# Mutating a minibinder against a Bacillales DUF3168 protein

The target, a DUF3168 domain-containing protein from Bacillales: MIQTAMAELQKGIYERLSTDTALAKKVTGVFDYIGEDQLHPYVTVNEPISLPYNTKQSFGEELSIVINSWSTYAGKKESYDILNHCLSALSKKIEMTGFVIKKVDVDTIQVIDDADSRIKHGILRMKYVIQNN

The starting design, a 70-residue minibinder: GEYIDAAALATPEGATEQYIRLRRDLILGLISRERARRIARAMLRIVRAQPYDPRDKRALERALRRLIRQ

Co-folded model of the target and the binder:
């Protein structure tokens, strides 16, 4: 059976970040989109981007996913702190029914100023190589 | 624990901290959903009465309403 892991990966990341004790002390919430009047600081999880990564045995994917921090702290320290908590939370194994994670990489980490100058936008891009089980 | 602290709720920063604590404890199962909703409703009434900047007030109200709906 050929299945994409996109939904299961996003769900797994969302749940891990939402329930991590250290991150929960630092943010107002973890969300899958940005709305106006969102209470800062918070984290959002983007939809993954999938590229095929097949083997002879099964369908596989390289999934790229962005985790965002949104902070109004005057400076970038709070954004870096939140991203470090996200990294720590995501260092724990994510369980996914029907899929196996073969490799996890941190692709990029950066904090940029948003168009709204009060907002600092942290960007953590993760890469996962996942095979159907 | 204590979630309704009049001094903390007098500022949007203090209110945010109380909200973060309430949300955390609900997620960890340290309080029931029913109790969390009652506390969130009480916070919402107090927040509505504060002379916060409108953007801060809207953000806090939205967060509290979301918690009540869950």
């Amino acid at each position: 059976m050929i299945q994409t892991a996109m939904a299961e990966l996003q769900k797994g990341i969302y749940e891990r970040l939402s329930t991590d004790t250290a991150l929960a002390k630092k943010v107002t919430g973890v969300f899958d989109y940005i709305g106006e009047d969102q209470l800062h600081p918070y984290v959002t999880v983007n939809e993954p981007i999938s590229l095929p990564y097949n083997t002879k045995q099964s369908f596989g994917e390289e999934l790229s996913i962005v985790i965002n921090s949104w902070s109004t702290y005057a400076g970038k320290k709070e954004s870096y702190d939140i991203l470090n908590h996200c990294l720590s939370a995501l260092s724990k194994k994510i369980e996914m029914t029907g899929f196996v994670i073969k490799k996890v990489d941190v692709d990029t980490i950066q904090v940029i100023d948003d168009a709204d100058s009060r907002i600092k936008h942290g960007i953590l891009r993760m890469k996962y190589v996942i095979q159907n089980n | 624990g204590e979630y309704i602290d009049a001094a903390a709720l007098a500022t949007p920063e203090g209110a945010t901290e109380q909200y973060i604590r309430l949300r955390r404890d609900l997620i960890l199962g340290l309080i029931s959903r029913e109790r969390a909703r009652r506390i969130a409703r009480a916070m919402l009434r107090i927040v509505r009465a504060q002379p916060y900047d409108p953007r801060d007030k809207r953000a806090l109200e939205r967060a509290l309403r979301r918690l009540i709906r869950q």

The site on the target includes helical residues between Ser18 and Lys26, and the loop residues Val27 to Phe31, Glu36 to His40, and Arg118. Nothing here is measured in a lab: both the structures and the effects of mutations are computed.

## I27G

What happens when I27G removes a side chain from the binder's helix 2?

Prediction: The mutant ranks about level with the starting design, which remains the running best. The start has no reliable placement on the target, and Gly27 makes no consistent contact.

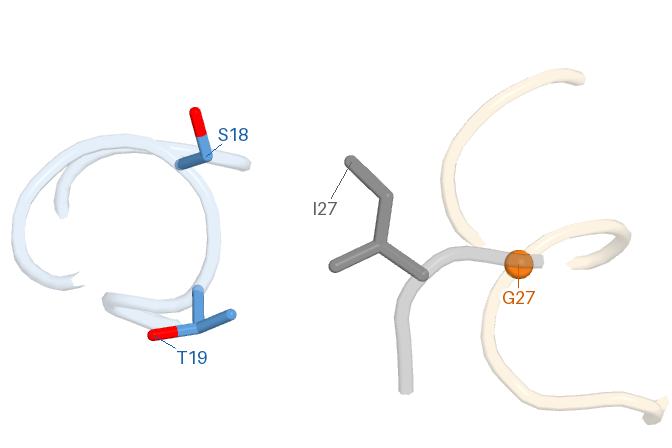
I27G beside target Ser18 and Thr19, with the old side chain gray, the new one orange and target residues blue. Here and below, any dashes link polar atoms that lie close in one sampled model; the description keeps to bonds found in a majority of the models.

## I20V+A59L

How does the binder fare with I20V+A59L, in helices 2 and 4?

Prediction: It ranks lower than the start. One hydrophobic side chain shrinks and another grows, but neither design docks reliably, so contacts cannot explain the result.

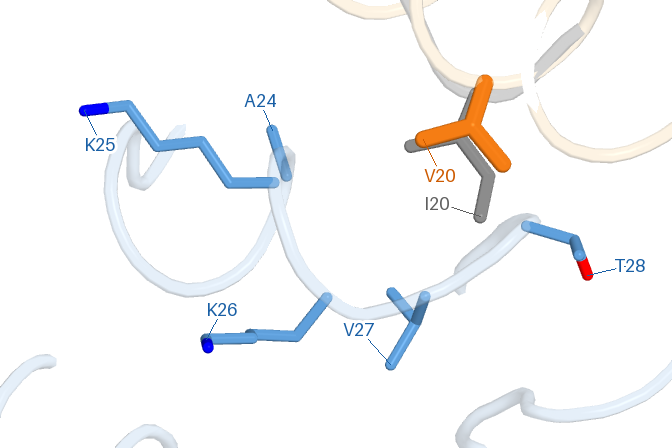
I20V with target residues Ala24 through Thr28.

## R58F

What does R58F, trading a charge for an aromatic ring in helix 4, do?

Prediction: The effect is negative. The binder's placement stays uncertain, leaving no interface to interpret.

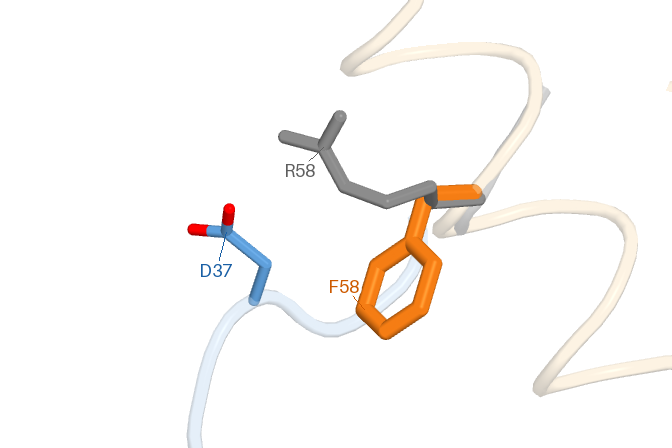
R58F near target Asp37.

## R58N

What if R58N puts a small, neutral amide there instead?

Prediction: This also comes out behind the start, again without a dependable pose. Both replacements remove a positive charge, which may matter here.

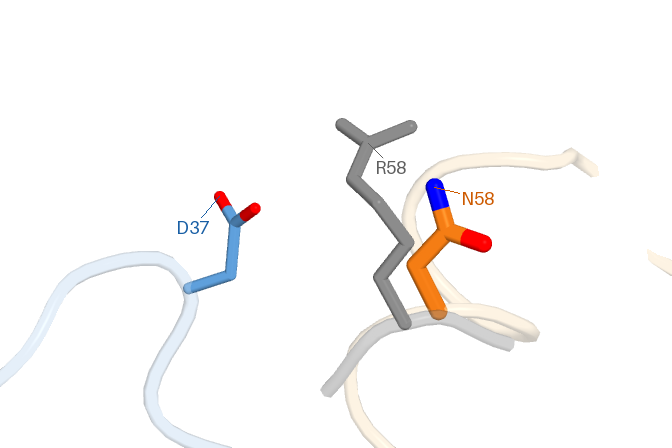
R58N near target Asp37.

## A59V+R66I

Where does A59V+R66I, adding branched hydrophobic residues to helix 4, rank?

Prediction: It ranks lower, so the start is still the running best. With the docking unresolved, no structural cause can be given.

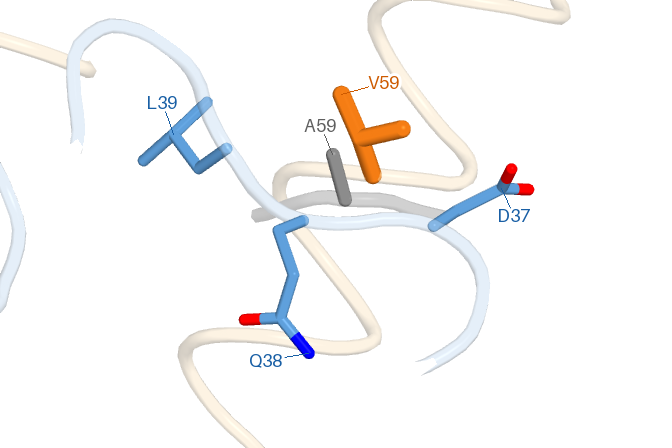
A59V with target Asp37, Gln38 and Leu39.

## Y19F

What follows when Y19F takes a hydroxyl off a ring in helix 2?

Prediction: The mutant comes out ahead and becomes the running best. The binder now has a defined pose, with its Phe19 against target Thr28 and Leu39. A plain ring probably suits the threonine methyl and the leucine side chain, whereas burying a hydroxyl without a partner is costly.

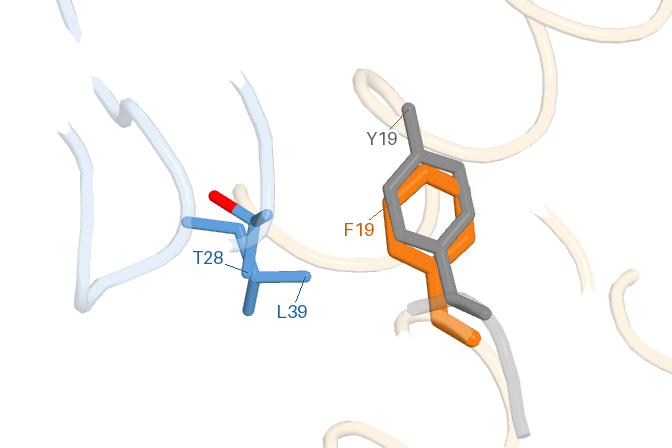
Y19F with target Thr28 and Leu39.

## R24H+R65E

How does R24H+R65E, replacing arginines in helices 2 and 4, affect the Phe19 design?

Prediction: The effect is positive, and both mutations are carried forward. Binder His24 rests on target Ala24 and Lys25, as the arginine did, while position 65 has no regular partner before or after. Binder Arg23 gains a hydrogen bond to the backbone of target Val27. Less positive charge beside Lys25 may help, but this pair alone cannot separate the two mutations.

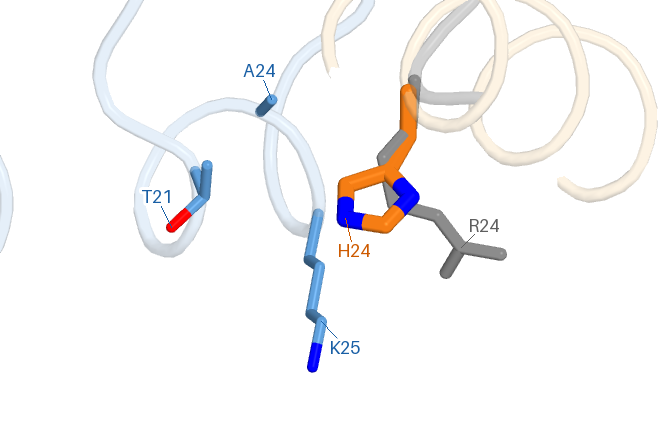
R24H with target Thr21, Ala24 and Lys25.

## H24R+A59S

What comes of H24R+A59S, which restores an arginine in helix 2 and adds a hydroxyl in helix 4?

Prediction: It falls behind the running best. Binder Ser59 keeps alanine's contact with target Leu39 and adds a hydrogen bond to the Asp37 backbone. Binder Arg24 still meets target Ala24 and Lys25, but the bond from binder Arg23 to target Val27 disappears. That bond arrives and leaves with His24 in these two mutants, suggesting that histidine helps position its neighbour, though Ser59 may share the blame.

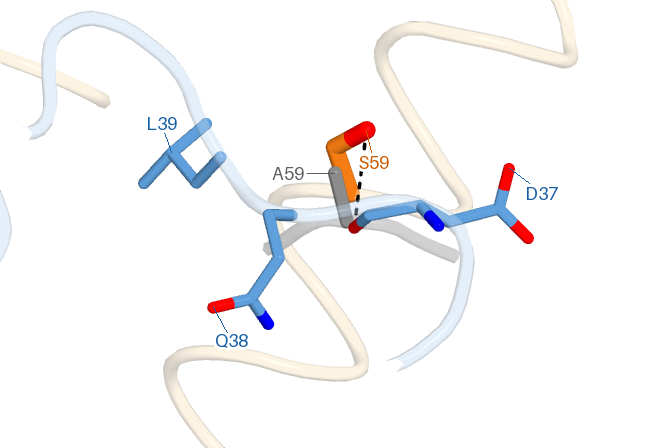
A59S with target Asp37, Gln38 and Leu39.

## R58Q+L60F

How does helix 4 respond to R58Q+L60F?

Prediction: The mutant ranks lower. Binder Arg58 lies against target Asp37 and forms a salt bridge with it, while neutral Gln58 holds no lasting contact. Binder Phe60 touches target Leu39 as leucine did, and binder Arg62 loses its hydrogen bond to the target's Glu36 backbone. The missing charge pair is a plausible cause, consistent with R58F and R58N, although the bulkier ring may contribute.

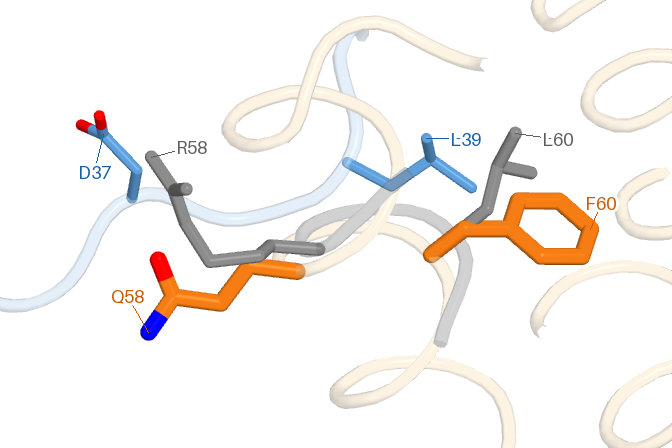
R58Q+L60F with target Asp37 and Leu39.

## R21E+R45A

What is the effect of R21E+R45A, in helices 2 and 3?

Prediction: It is positive, making this the running best. Neither position steadily touches the target before or after, so contacts do not explain the gain. One possibility is that lowering the binder's net positive charge helps.

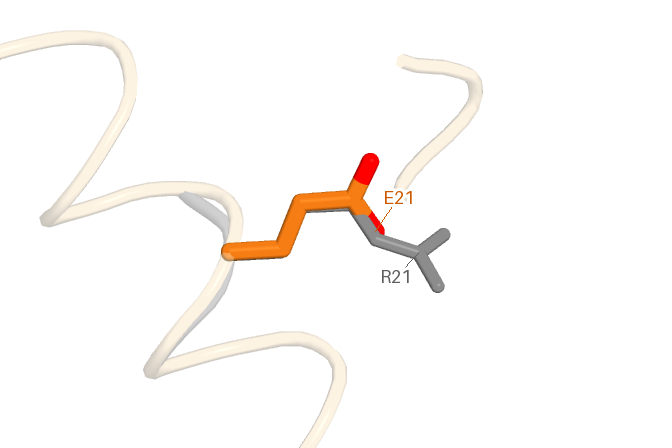
R21E, with no target residue close enough to draw.

## I20S+R23N

What if I20S+R23N brings small polar residues into helix 2?

Prediction: The mutant comes out far behind and no longer docks reliably. In the running best, binder Ile20 nestles against target Lys25, Val27 and Thr28. Binder Arg23 lies along target Thr28 and Gly29 and hydrogen-bonds to the backbone of Val27 and Thr28. Serine probably offers too little nonpolar surface and asparagine too little reach, but their shares are unknown.

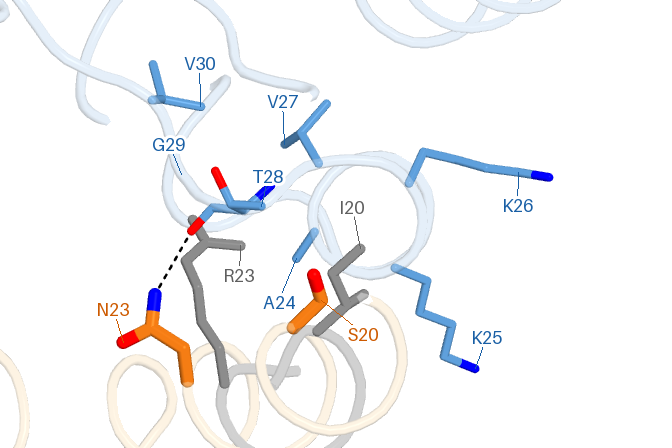
I20S+R23N with target residues Ala24 through Val30.

## I20Y+R66H

Where does I20Y+R66H, placing rings in helices 2 and 4, leave the design?

Prediction: It ranks far lower. The pose that sets binder Ile20 against target Lys25, Val27 and Thr28, and binder Arg66 against target Phe31, becomes uncertain. Tyrosine may be too large for the isoleucine's niche, or histidine too short to replace arginine.

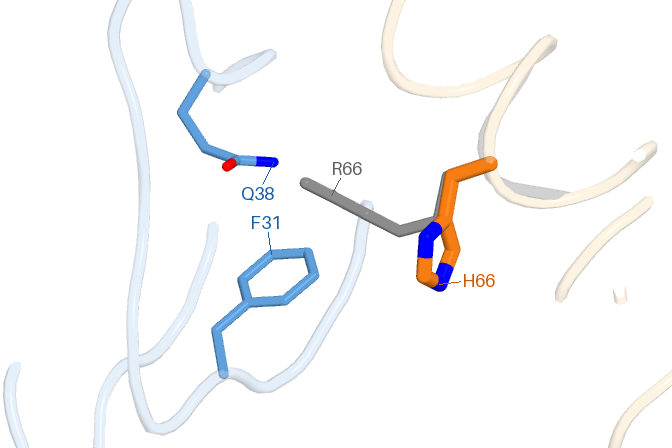
R66H with target Phe31 and Gln38, the mutant laid onto the earlier design's pose.

## R23H+A59Y

How does R23H+A59Y, in the same two helices, compare with the running best?

Prediction: The effect is strongly negative, and no trustworthy pose remains. Histidine probably cannot reproduce the bonds from binder Arg23 to the target backbone. Binder Ala59 sits against target Asp37 and Leu39, where tyrosine could crowd the loop. Either change might be enough.

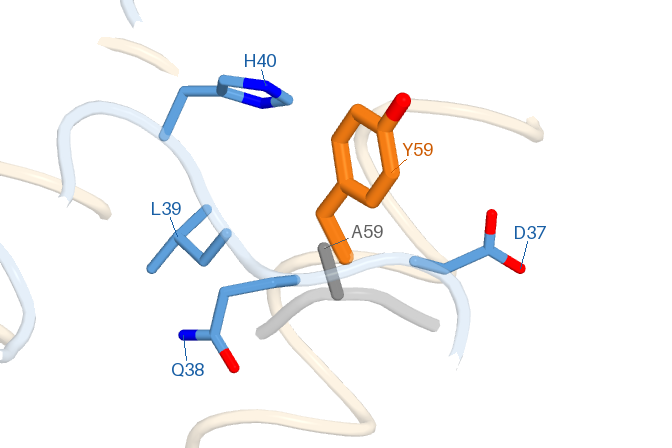
A59Y with target residues Asp37 through His40.

## R62Q+R66M

What happens when R62Q+R66M neutralizes two positions in helix 4?

Prediction: The mutant comes out behind. Binder Arg62 hydrogen-bonds to the backbone of target Glu36, whereas Gln62 only grazes Glu36, Asp37 and Gln38. Binder Met66 gives up the contact with target Phe31, and the bond from binder Arg23 to target Val27 also goes. One or both of the replaced arginines may help steady the whole pose.

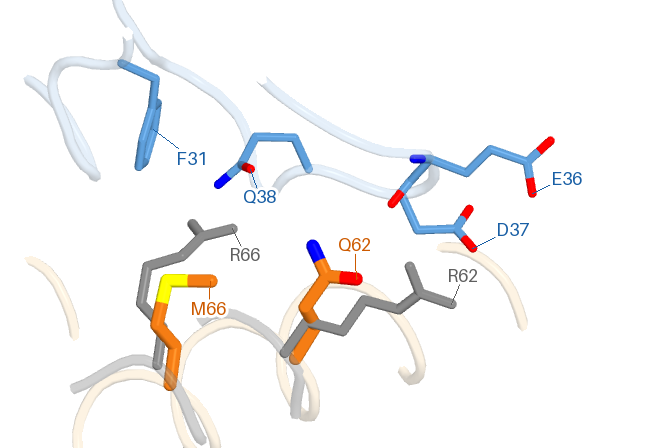
R62Q+R66M with target Phe31, Glu36, Asp37 and Gln38.

## I20D+H24R

What does I20D+H24R, introducing opposite charges into helix 2, do?

Prediction: It ranks far lower, with the docking now in doubt. The replaced residues, Ile20 and His24, together cover target Ala24, Lys25, Val27 and Thr28. Burying aspartate is the likelier problem, since the earlier H24R mutant keeps its pose, but I20D is never tested alone.

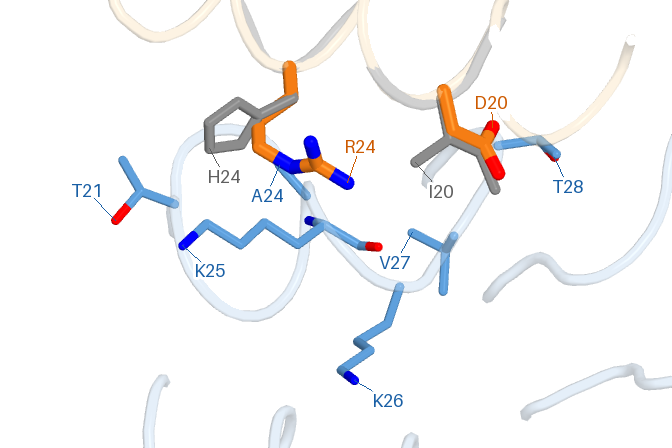
I20D+H24R laid onto the earlier design's pose, with target Thr21 and Ala24 through Thr28.

## L28A

How does L28A, shortening a side chain in helix 2, fare?

Prediction: It ranks higher and is kept. Binder Leu28 leans on target Thr21, while Ala28 scarcely brushes it and binder His24 now reaches it. Removing bulk may let the histidine settle closer to the target helix.

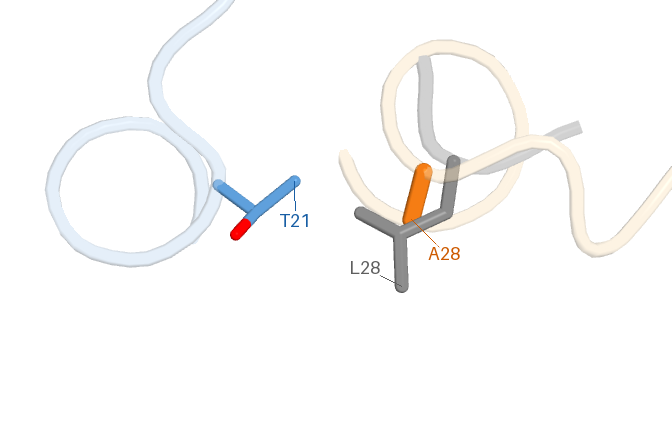
L28A beside target Thr21.

## Y19F+R21E+R24H+L28A+R45A+R65E

The overall best design carries these mutations, ranks far higher than the start and has a confidently predicted interface.

Its sequence: GEYIDAAALATPEGATEQFIELRHDLIAGLISRERARRIARAMLAIVRAQPYDPRDKRALERALERLIRQ

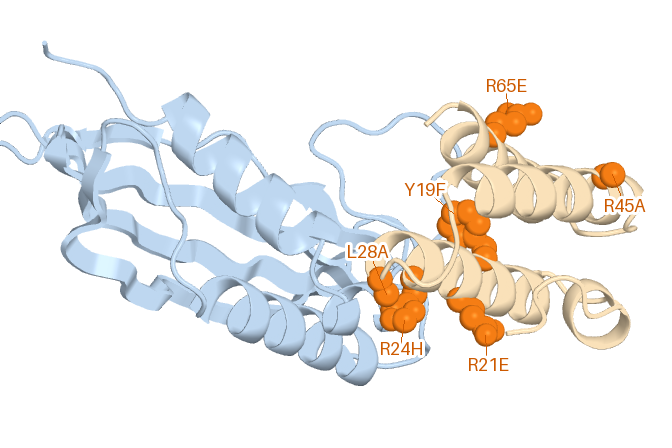
The whole final complex, with the target pale blue, the binder pale orange and side chains that differ from the start as orange spheres.

## What does this target want from a binder?

On binder helix 2, the predictions favor a nonpolar ring, Phe19, against target Thr28 and Leu39. They also favor a compact aliphatic Ile20, a long hydrogen-bond donor in Arg23 for the target's loop backbone, and His24 with a small Ala28 near target Thr21. Of these, only Phe19 and Ala28 are supported by single mutations.

On helix 4, they favor a positive Arg58 opposite target Asp37, a small Ala59, and a long Arg66 on target Phe31. Arg62 seems worth keeping, although its bond to target Glu36 is not among the final contacts. Target Leu39 is the modelled hydrophobic hub, surrounded by binder Thr16, Phe19, Ala59, Leu60 and Ala63.

The predictions argue against polar or bulky residues at binder position 20, larger ones at 59, and removing the arginines at 23, 58, 62 and 66, though most of this evidence comes from paired mutations. Away from the interface, at 21, 45 and 65, the favored designs carry acidic or small residues in place of arginine.